# Reading the interface between a minibinder and RimM

The target, the PRC barrel domain of ribosome maturation factor RimM from Rhizobium meliloti: EDEFFYADLEGLEAVDRTGKSYGSVTGVFDFGAGDLLELKGPGLRPVLIPFTEWSVLEIDLEAGKLVIDPTAAG

The starting design, a helical minibinder of 94 residues: SEEIEELVEEILDLASEEELVELARKARREGDPLSIYLAIIVLIKAVYEIRRRAEEGGRMSRRERVEQLKRTVEEYGVTADQLRIIIELLREMQ

This is the structural model for those sequences.
Amino acid sequence: EDEFFYADLEGLEAVDRTGKSYGSVTGVFDFGAGDLLELKGPGLRPVLIPFTEWSVLEIDLEAGKLVIDPTAAG
Amino acid sequence: SEEIEELVEEILDLASEEELVELARKARREGDPLSIYLAIIVLIKAVYEIRRRAEEGGRMSRRERVEQLKRTVEEYGVTADQLRIIIELLREMQ
Repeated sequence: EDEFFYADLEGLEAVDRTGKSYGSVTGVFDFGAGDLLELKGPGLRPVLIPFTEWSVLEIDLEAGKLVIDPTAAG
Repeated sequence: SEEIEELVEEILDLASEEELVELARKARREGDPLSIYLAIIVLIKAVYEIRRRAEEGGRMSRRERVEQLKRTVEEYGVTADQLRIIIELLREMQ
């Protein structure tokens, strides 16, 4: 079984369902409480979101996009 | 701000990195607000980065650690109200 890796996610543009950009994925972390995505962009406050099916709704590597729900608790 | 500085200093005194991780896990299990969970995660990230920098650059003073934690908290937009809630939760976990 192939692994889905940090390198595949880094650089994807994160947008919510309304099309608002949260920047790009700059890191994937696990500090012992579950995987998290770090999102950063010019002029944007950095954001951490859980990497779960509740907060990461769609991954489109071809389009370079990640659709998120930043309000989801998981 | 000076209020955030005082609150992060208290957190640094109250909790180890491992205790912050345990608090995050507890918050997840108990369905605490997402904003509180993510604020705890920002604290964990900051404490981890402080430890990493100390390993690379030698000693970090207490003042330097407090300032770094404050900067990270402010950068991610963690509020004083969230920090107060986290302090209360940490004391209850003790």

The site combines strands and loops. The target's strands present the hydrophobic side chains of F29, L36, V47, L48 and P50, along with the charged E38 and K40. Its loops contribute F31, G32 and A33, the pair R45 and P46, and a stretch running from P70 toward the end of the chain. The binder meets this surface with helices 2, 3 and 4.

All structures and binding outcomes here come from computation, not experiment. Each variant carries one binder mutation and is compared with the reference, the best design up to that point.

## Aromatic contacts and the rim of the site

The first variant, Y48H, leaves predicted binding about the same. Y48 on binder helix 3 rests against the target's F31, and histidine does too, although binder Y76 loses touch with target V47. A smaller, more polar ring appears adequate beside this phenylalanine. The starting design remains the reference.

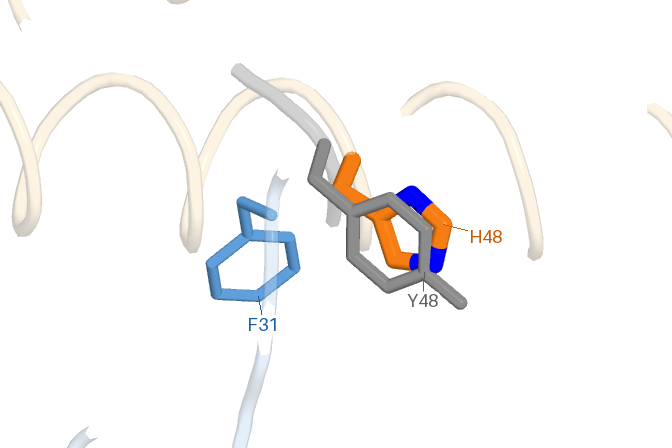
Y48H beside target F31, with the old side chain in gray, the new one in orange and the target in blue. Dashes in these pictures mark polar contacts in a single prediction; the text goes by what most predictions agree on, which may be fewer bonds.

Y76E is predicted to weaken binding greatly. From helix 4, the tyrosine hydrogen-bonds to target E38 and lies against target P46, V47 and L48. The glutamate variant cannot be placed reliably, so its contacts are unknown. A reasonable inference is that it gives up the ring's packing while bringing a negative charge close to the acidic E38.

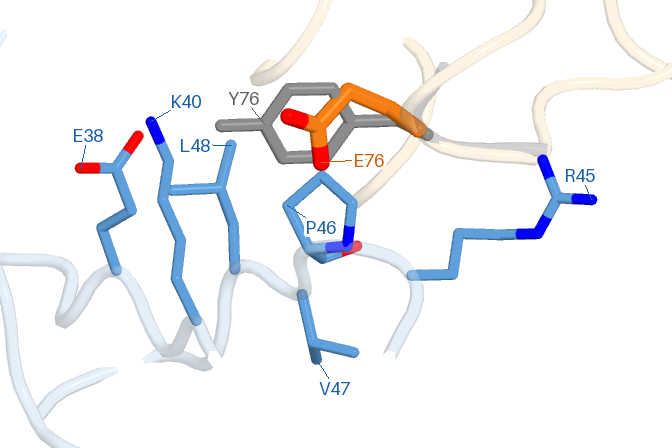
Y76E laid onto the earlier design's pose, with target E38, K40, R45, P46, V47 and L48.

With R28Y, predicted binding is weaker. R28 on helix 2 only grazes target P50, T52, A73 and G74, and the tyrosine variant has no dependable pose. A flexible, charged side chain may suit this rim better than a rigid ring, but such light contacts do not settle the cause.

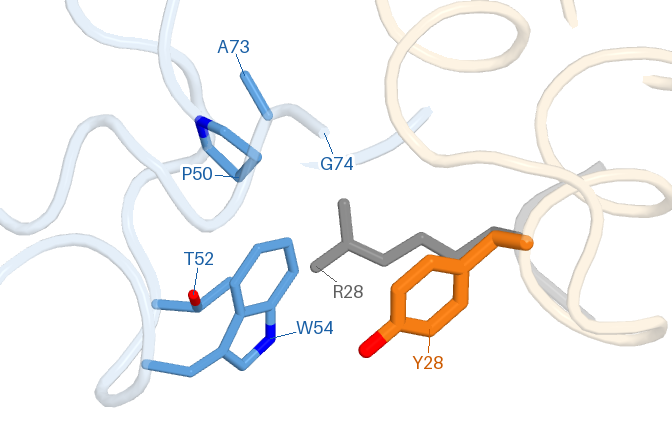
R28Y with target P50, T52, W54, A73 and G74.

## Helices 2 and 3 along the F31 loop and the strands

I44L is predicted to strengthen binding. Both isomers contact target F31 from helix 3, and with leucine present, binder I41 reaches that ring as well. Leucine branches farther from the backbone and is generally more comfortable in a helix, which may let this face settle around the phenylalanine. The variant becomes the reference.

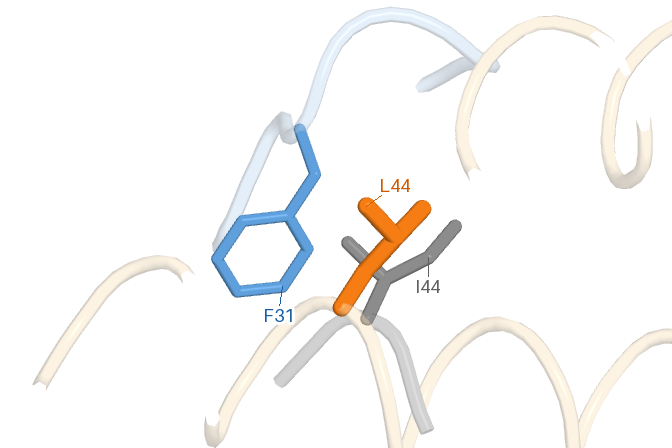
I44L next to target F31.

The L38N variant is a poorer predicted binder and is set aside. L38 on helix 3 makes a hydrophobic contact with target L48, whereas the asparagine variant's placement is uncertain. A short polar amide is probably a weak substitute where two leucines meet.

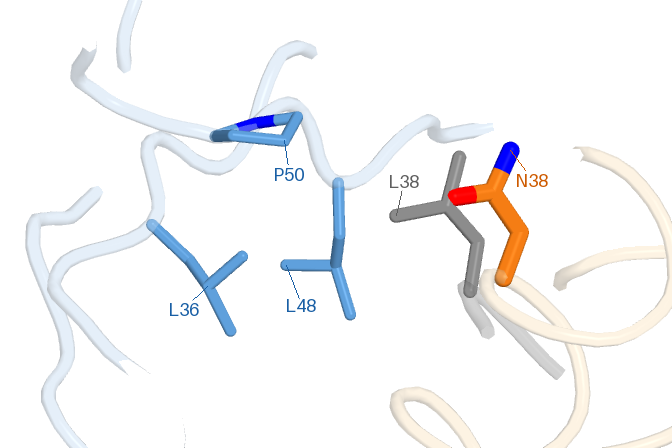
L38N with target L36, L48 and P50.

A24G makes little difference to predicted binding, and the reference keeps alanine. Either residue at this helix 2 position only brushes target A33. The methyl group seems to add little to the interface, and glycine's usual cost to helix stability does not show in the outcome.

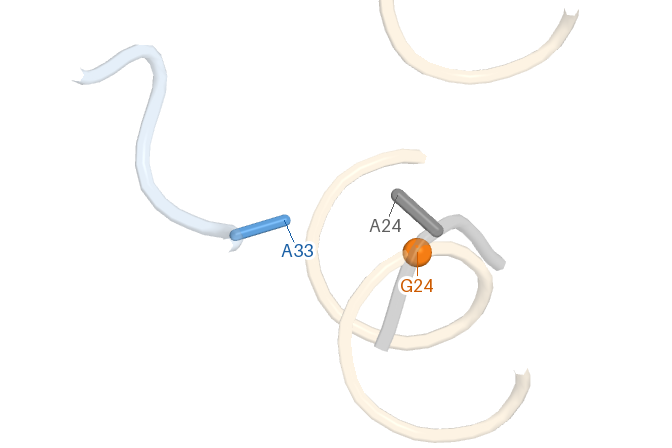
A24G near target A33.

V47R is predicted to boost binding. Neither valine nor arginine holds a consistent contact with the target from this spot on helix 3, so the contacts do not explain the gain. Arginine favors helices more than valine does, and its positive charge could complement a target that is acidic overall, but both ideas are conjecture. The reference now carries I44L and V47R.

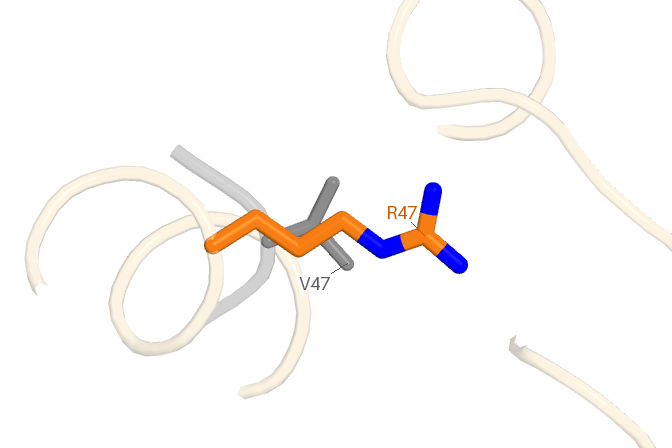
V47R, with no target residue close enough to be drawn.

L34Y is predicted to bind worse. In the reference, L34 on helix 3 touches target A73, and tyrosine extends that contact to target P50 and A72. Elsewhere, binder Y48 gains target F29, but binder R28 loses its hydrogen bond to the backbone of target G74, and binder L38 comes away from target L48. The ring may make room for itself at its neighbors' expense, so it pays to look beyond the mutated residue.

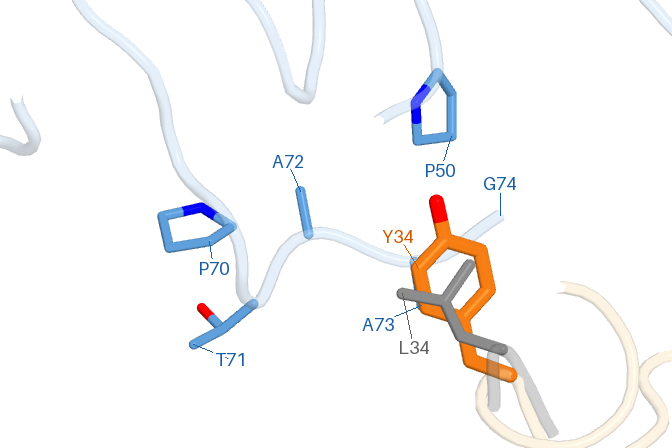
L34Y with target P50 and the stretch from P70 to G74.

For I41N, predicted binding is far stronger. Isoleucine on helix 3 contacts target F31 and L36, while asparagine retains only L36, and binder R28 loses a hydrogen bond to the backbone of target A73. These losses do not account for so large a gain. The smaller side chain might relieve crowding, but no new hydrogen bond to the target is seen. I41N joins I44L and V47R in the reference.

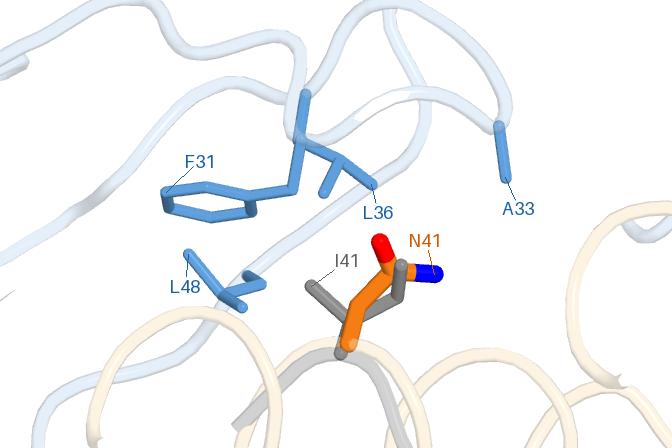
I41N among target F31, A33, L36 and L48.

## Charged side chains facing P46 and E38

E75L has essentially no effect on predicted binding and is not kept. Glutamate and leucine both lean on target P46 from helix 4, and in the variant binder R28 regains its hydrogen bond to the backbone of target A73. The proline contact apparently needs no negative charge, perhaps because the carbon portion of either side chain can supply it.

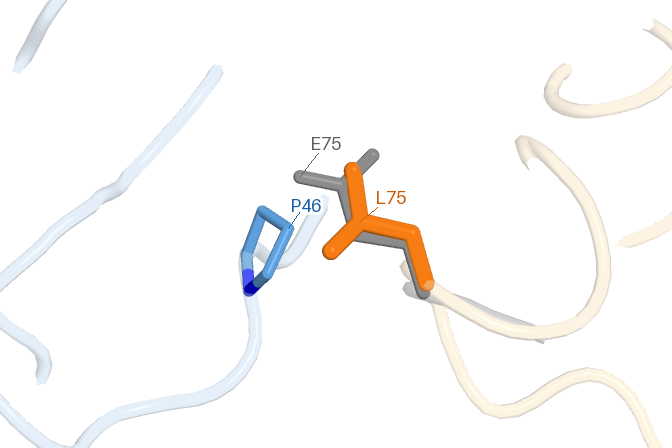
E75L beside target P46.

The K45V variant is predicted to bind about as well as the reference. K45 on helix 3 lies against target F31 and forms a salt bridge with target E38. Valine gives up the bridge but contacts target F29, F31 and L48, while binder V21, R25 and Y48 pick up target F31, G32 and F29, respectively. Added packing plausibly offsets the lost charge pair. With no net advantage to valine, lysine stays.

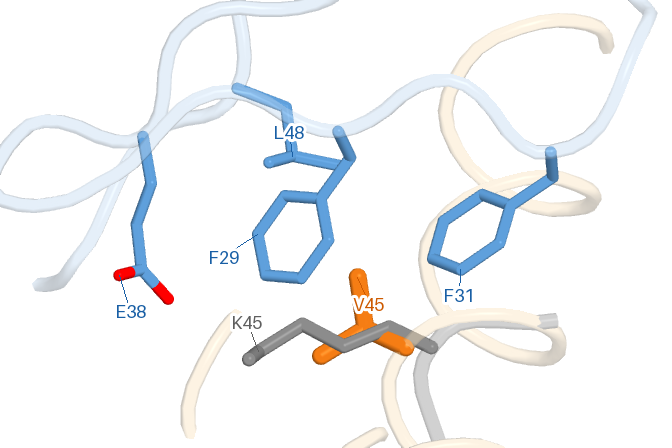
K45V with target F29, F31, E38 and L48.

## Around L48, P50 and the terminal loop

L34P is predicted to diminish binding. The reference leucine now sits against target P50 and A73, whereas proline merely skims target A72, A73 and G74. Binder Y37 gains packing with target A33, L36 and P50, evidently too little to compensate. Proline has less reach and can distort a helical backbone, so like tyrosine it may be a poor match for the space that leucine fills.

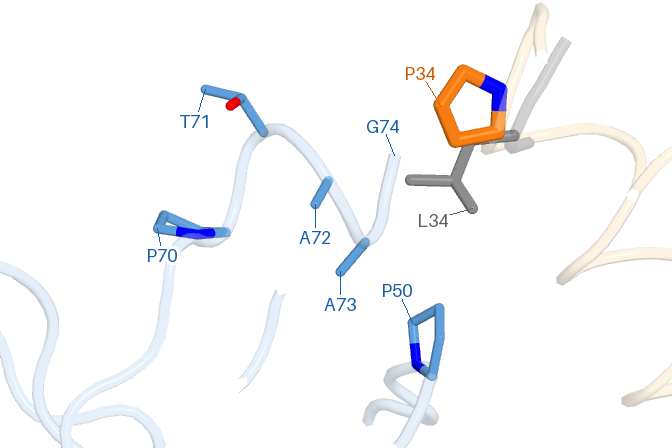
L34P with target P50 and residues P70 through G74.

V42W makes a much poorer predicted binder. The valine on helix 3 scarcely reaches target L48, while tryptophan spreads over target P46, V47 and L48. Binder K45 gains target F29, but binder Y76 loses both V47 and L48. The bulky indole seems to compete for the surface that the tyrosine uses, which agrees with the large predicted cost of Y76E. A lightly engaged position does not necessarily have room to grow.

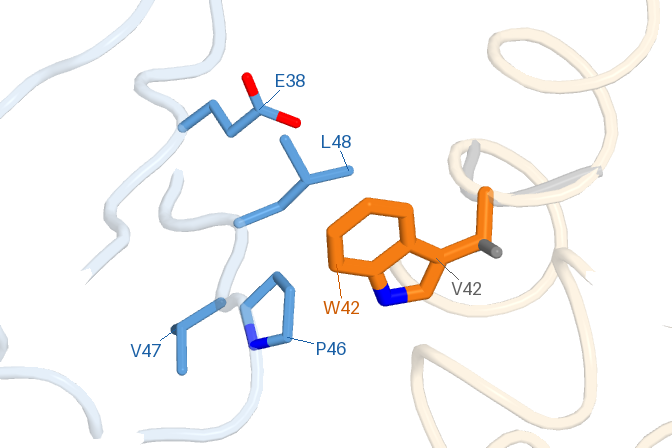
V42W with target E38, P46, V47 and L48.

## The periphery of the interface

Predicted binding is about level with A54E. This position lies far along helix 3, where neither alanine nor glutamate keeps any lasting contact with the target. An added charge appears to be tolerated there, and the reference is unchanged.

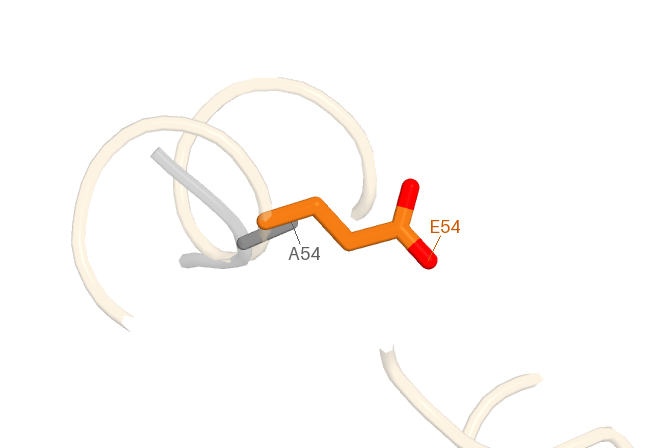
A54E, with no target residue near enough to appear.

G77Q is also predicted to leave binding much as it was. The glycine, in the loop after helix 4, makes only glancing contact with target R45, and glutamine packs against it. Contact between two flexible side chains at an edge may be worth little, and the mutation is not carried forward.

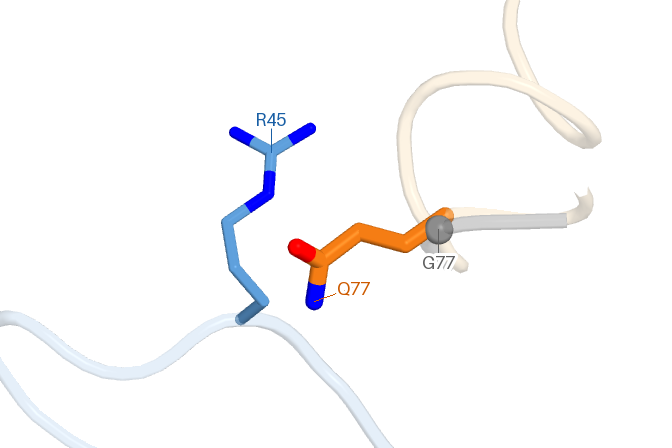
G77Q beside target R45.

## Packing against P50, F31 and P46

L34F is predicted to weaken binding. Phenylalanine preserves leucine's contacts with target P50 and A73, and binder Y37 and K45 gain packing with target A33 and F29, respectively. However, binder L38 separates from target L48, just as it does with L34Y, so the tyrosine's hydroxyl is unlikely to be the main problem there. Together, the substitutions at position 34 suggest that rings are too bulky and proline too short or too constrained.

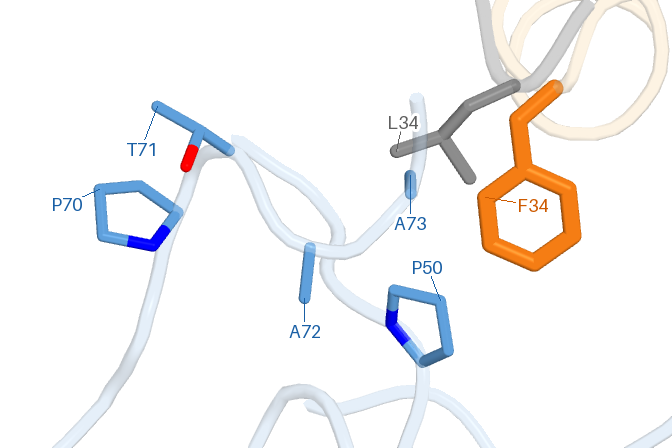
L34F with target P50, P70, T71, A72 and A73.

The L44F variant is predicted to bind worse. Phenylalanine meets target F31 as leucine does, but contacts shift farther along helix 3. Binder L34 loses target P50, binder L38 trades target L48 for P50, and binder Y37 gains packing with target A33 and L36. Since isoleucine, leucine and phenylalanine all reach F31, the preference for leucine probably reflects how its shape seats the helix.

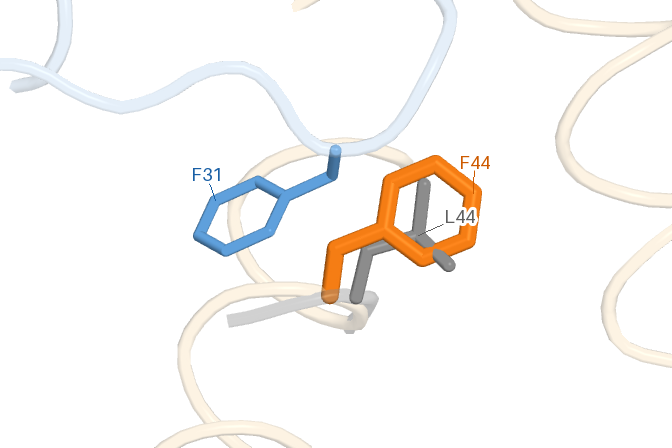
L44F next to target F31.

With E75F, predicted binding is weaker. The ring keeps glutamate's contact with target P46, but binder K45 loses its salt bridge to target E38 while gaining F29, and binder Y76 loses target V47. Leucine is tolerated at position 75, so removal of the charge is an unlikely cause. More probably, the larger ring disturbs the neighboring interactions.

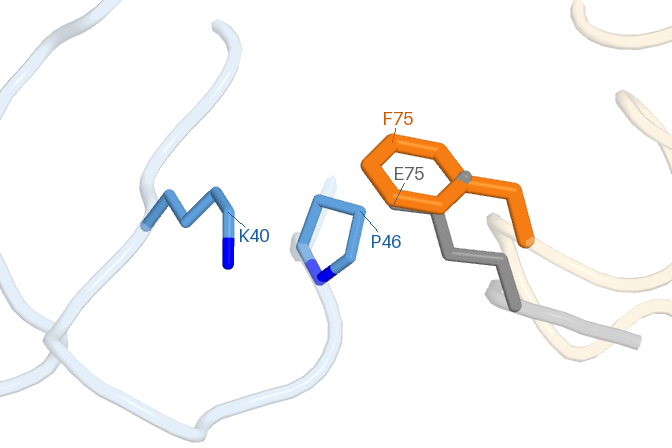
E75F with target K40 and P46.

## The whole interface

The best design carries I41N, I44L and V47R, all on helix 3. It is predicted to bind far better than the starting design, and its interface is modelled with confidence.

Its sequence is: SEEIEELVEEILDLASEEELVELARKARREGDPLSIYLAINVLLKARYEIRRRAEEGGRMSRRERVEQLKRTVEEYGVTADQLRIIIELLREMQ

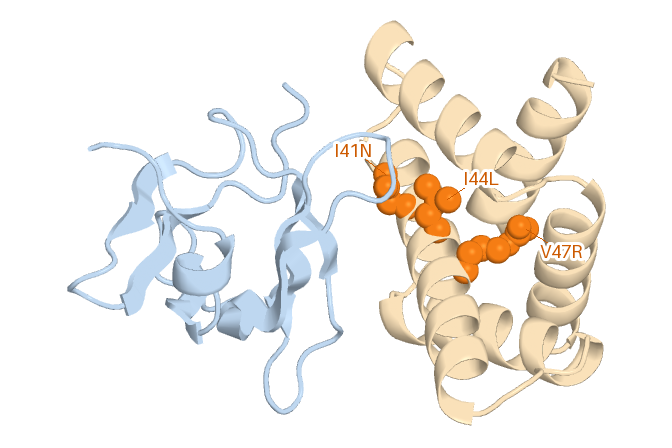
The final complex, with the target in pale blue, the binder in pale orange and the side chains that differ from the start as orange spheres.

The predictions favor a binder that surrounds the target's F31 and covers the adjacent strands without crowding them. Binder L44, K45 and Y48 meet F31. Leucine is the best of the residues tried at 44, while 48 accepts tyrosine or histidine, and 45 accepts either a lysine paired with target E38 or a valine with broader packing. Asparagine is strongly preferred to isoleucine at 41, beside target L36, and arginine is preferred to valine at 47, though the contacts explain neither preference.

Along the strands, the predictions favor tyrosine at binder position 76, which combines ring packing with a hydrogen bond to target E38. They also favor leucines at 38 and 34, the former against target L48 and the latter against target P50 and A73. Binder R25, R28 and Y37 hydrogen-bond to the backbone of the target's G32 and A33 loop; of these only R28 is varied, and arginine fares better than tyrosine.

The changes to avoid, on these predictions, are above all glutamate at binder position 76 and tryptophan at 42, followed by aromatic rings at 28, 34, 44 and 75, proline at 34 and asparagine at 38. On this surface, a larger side chain is best judged by whether its neighbors keep their own contacts.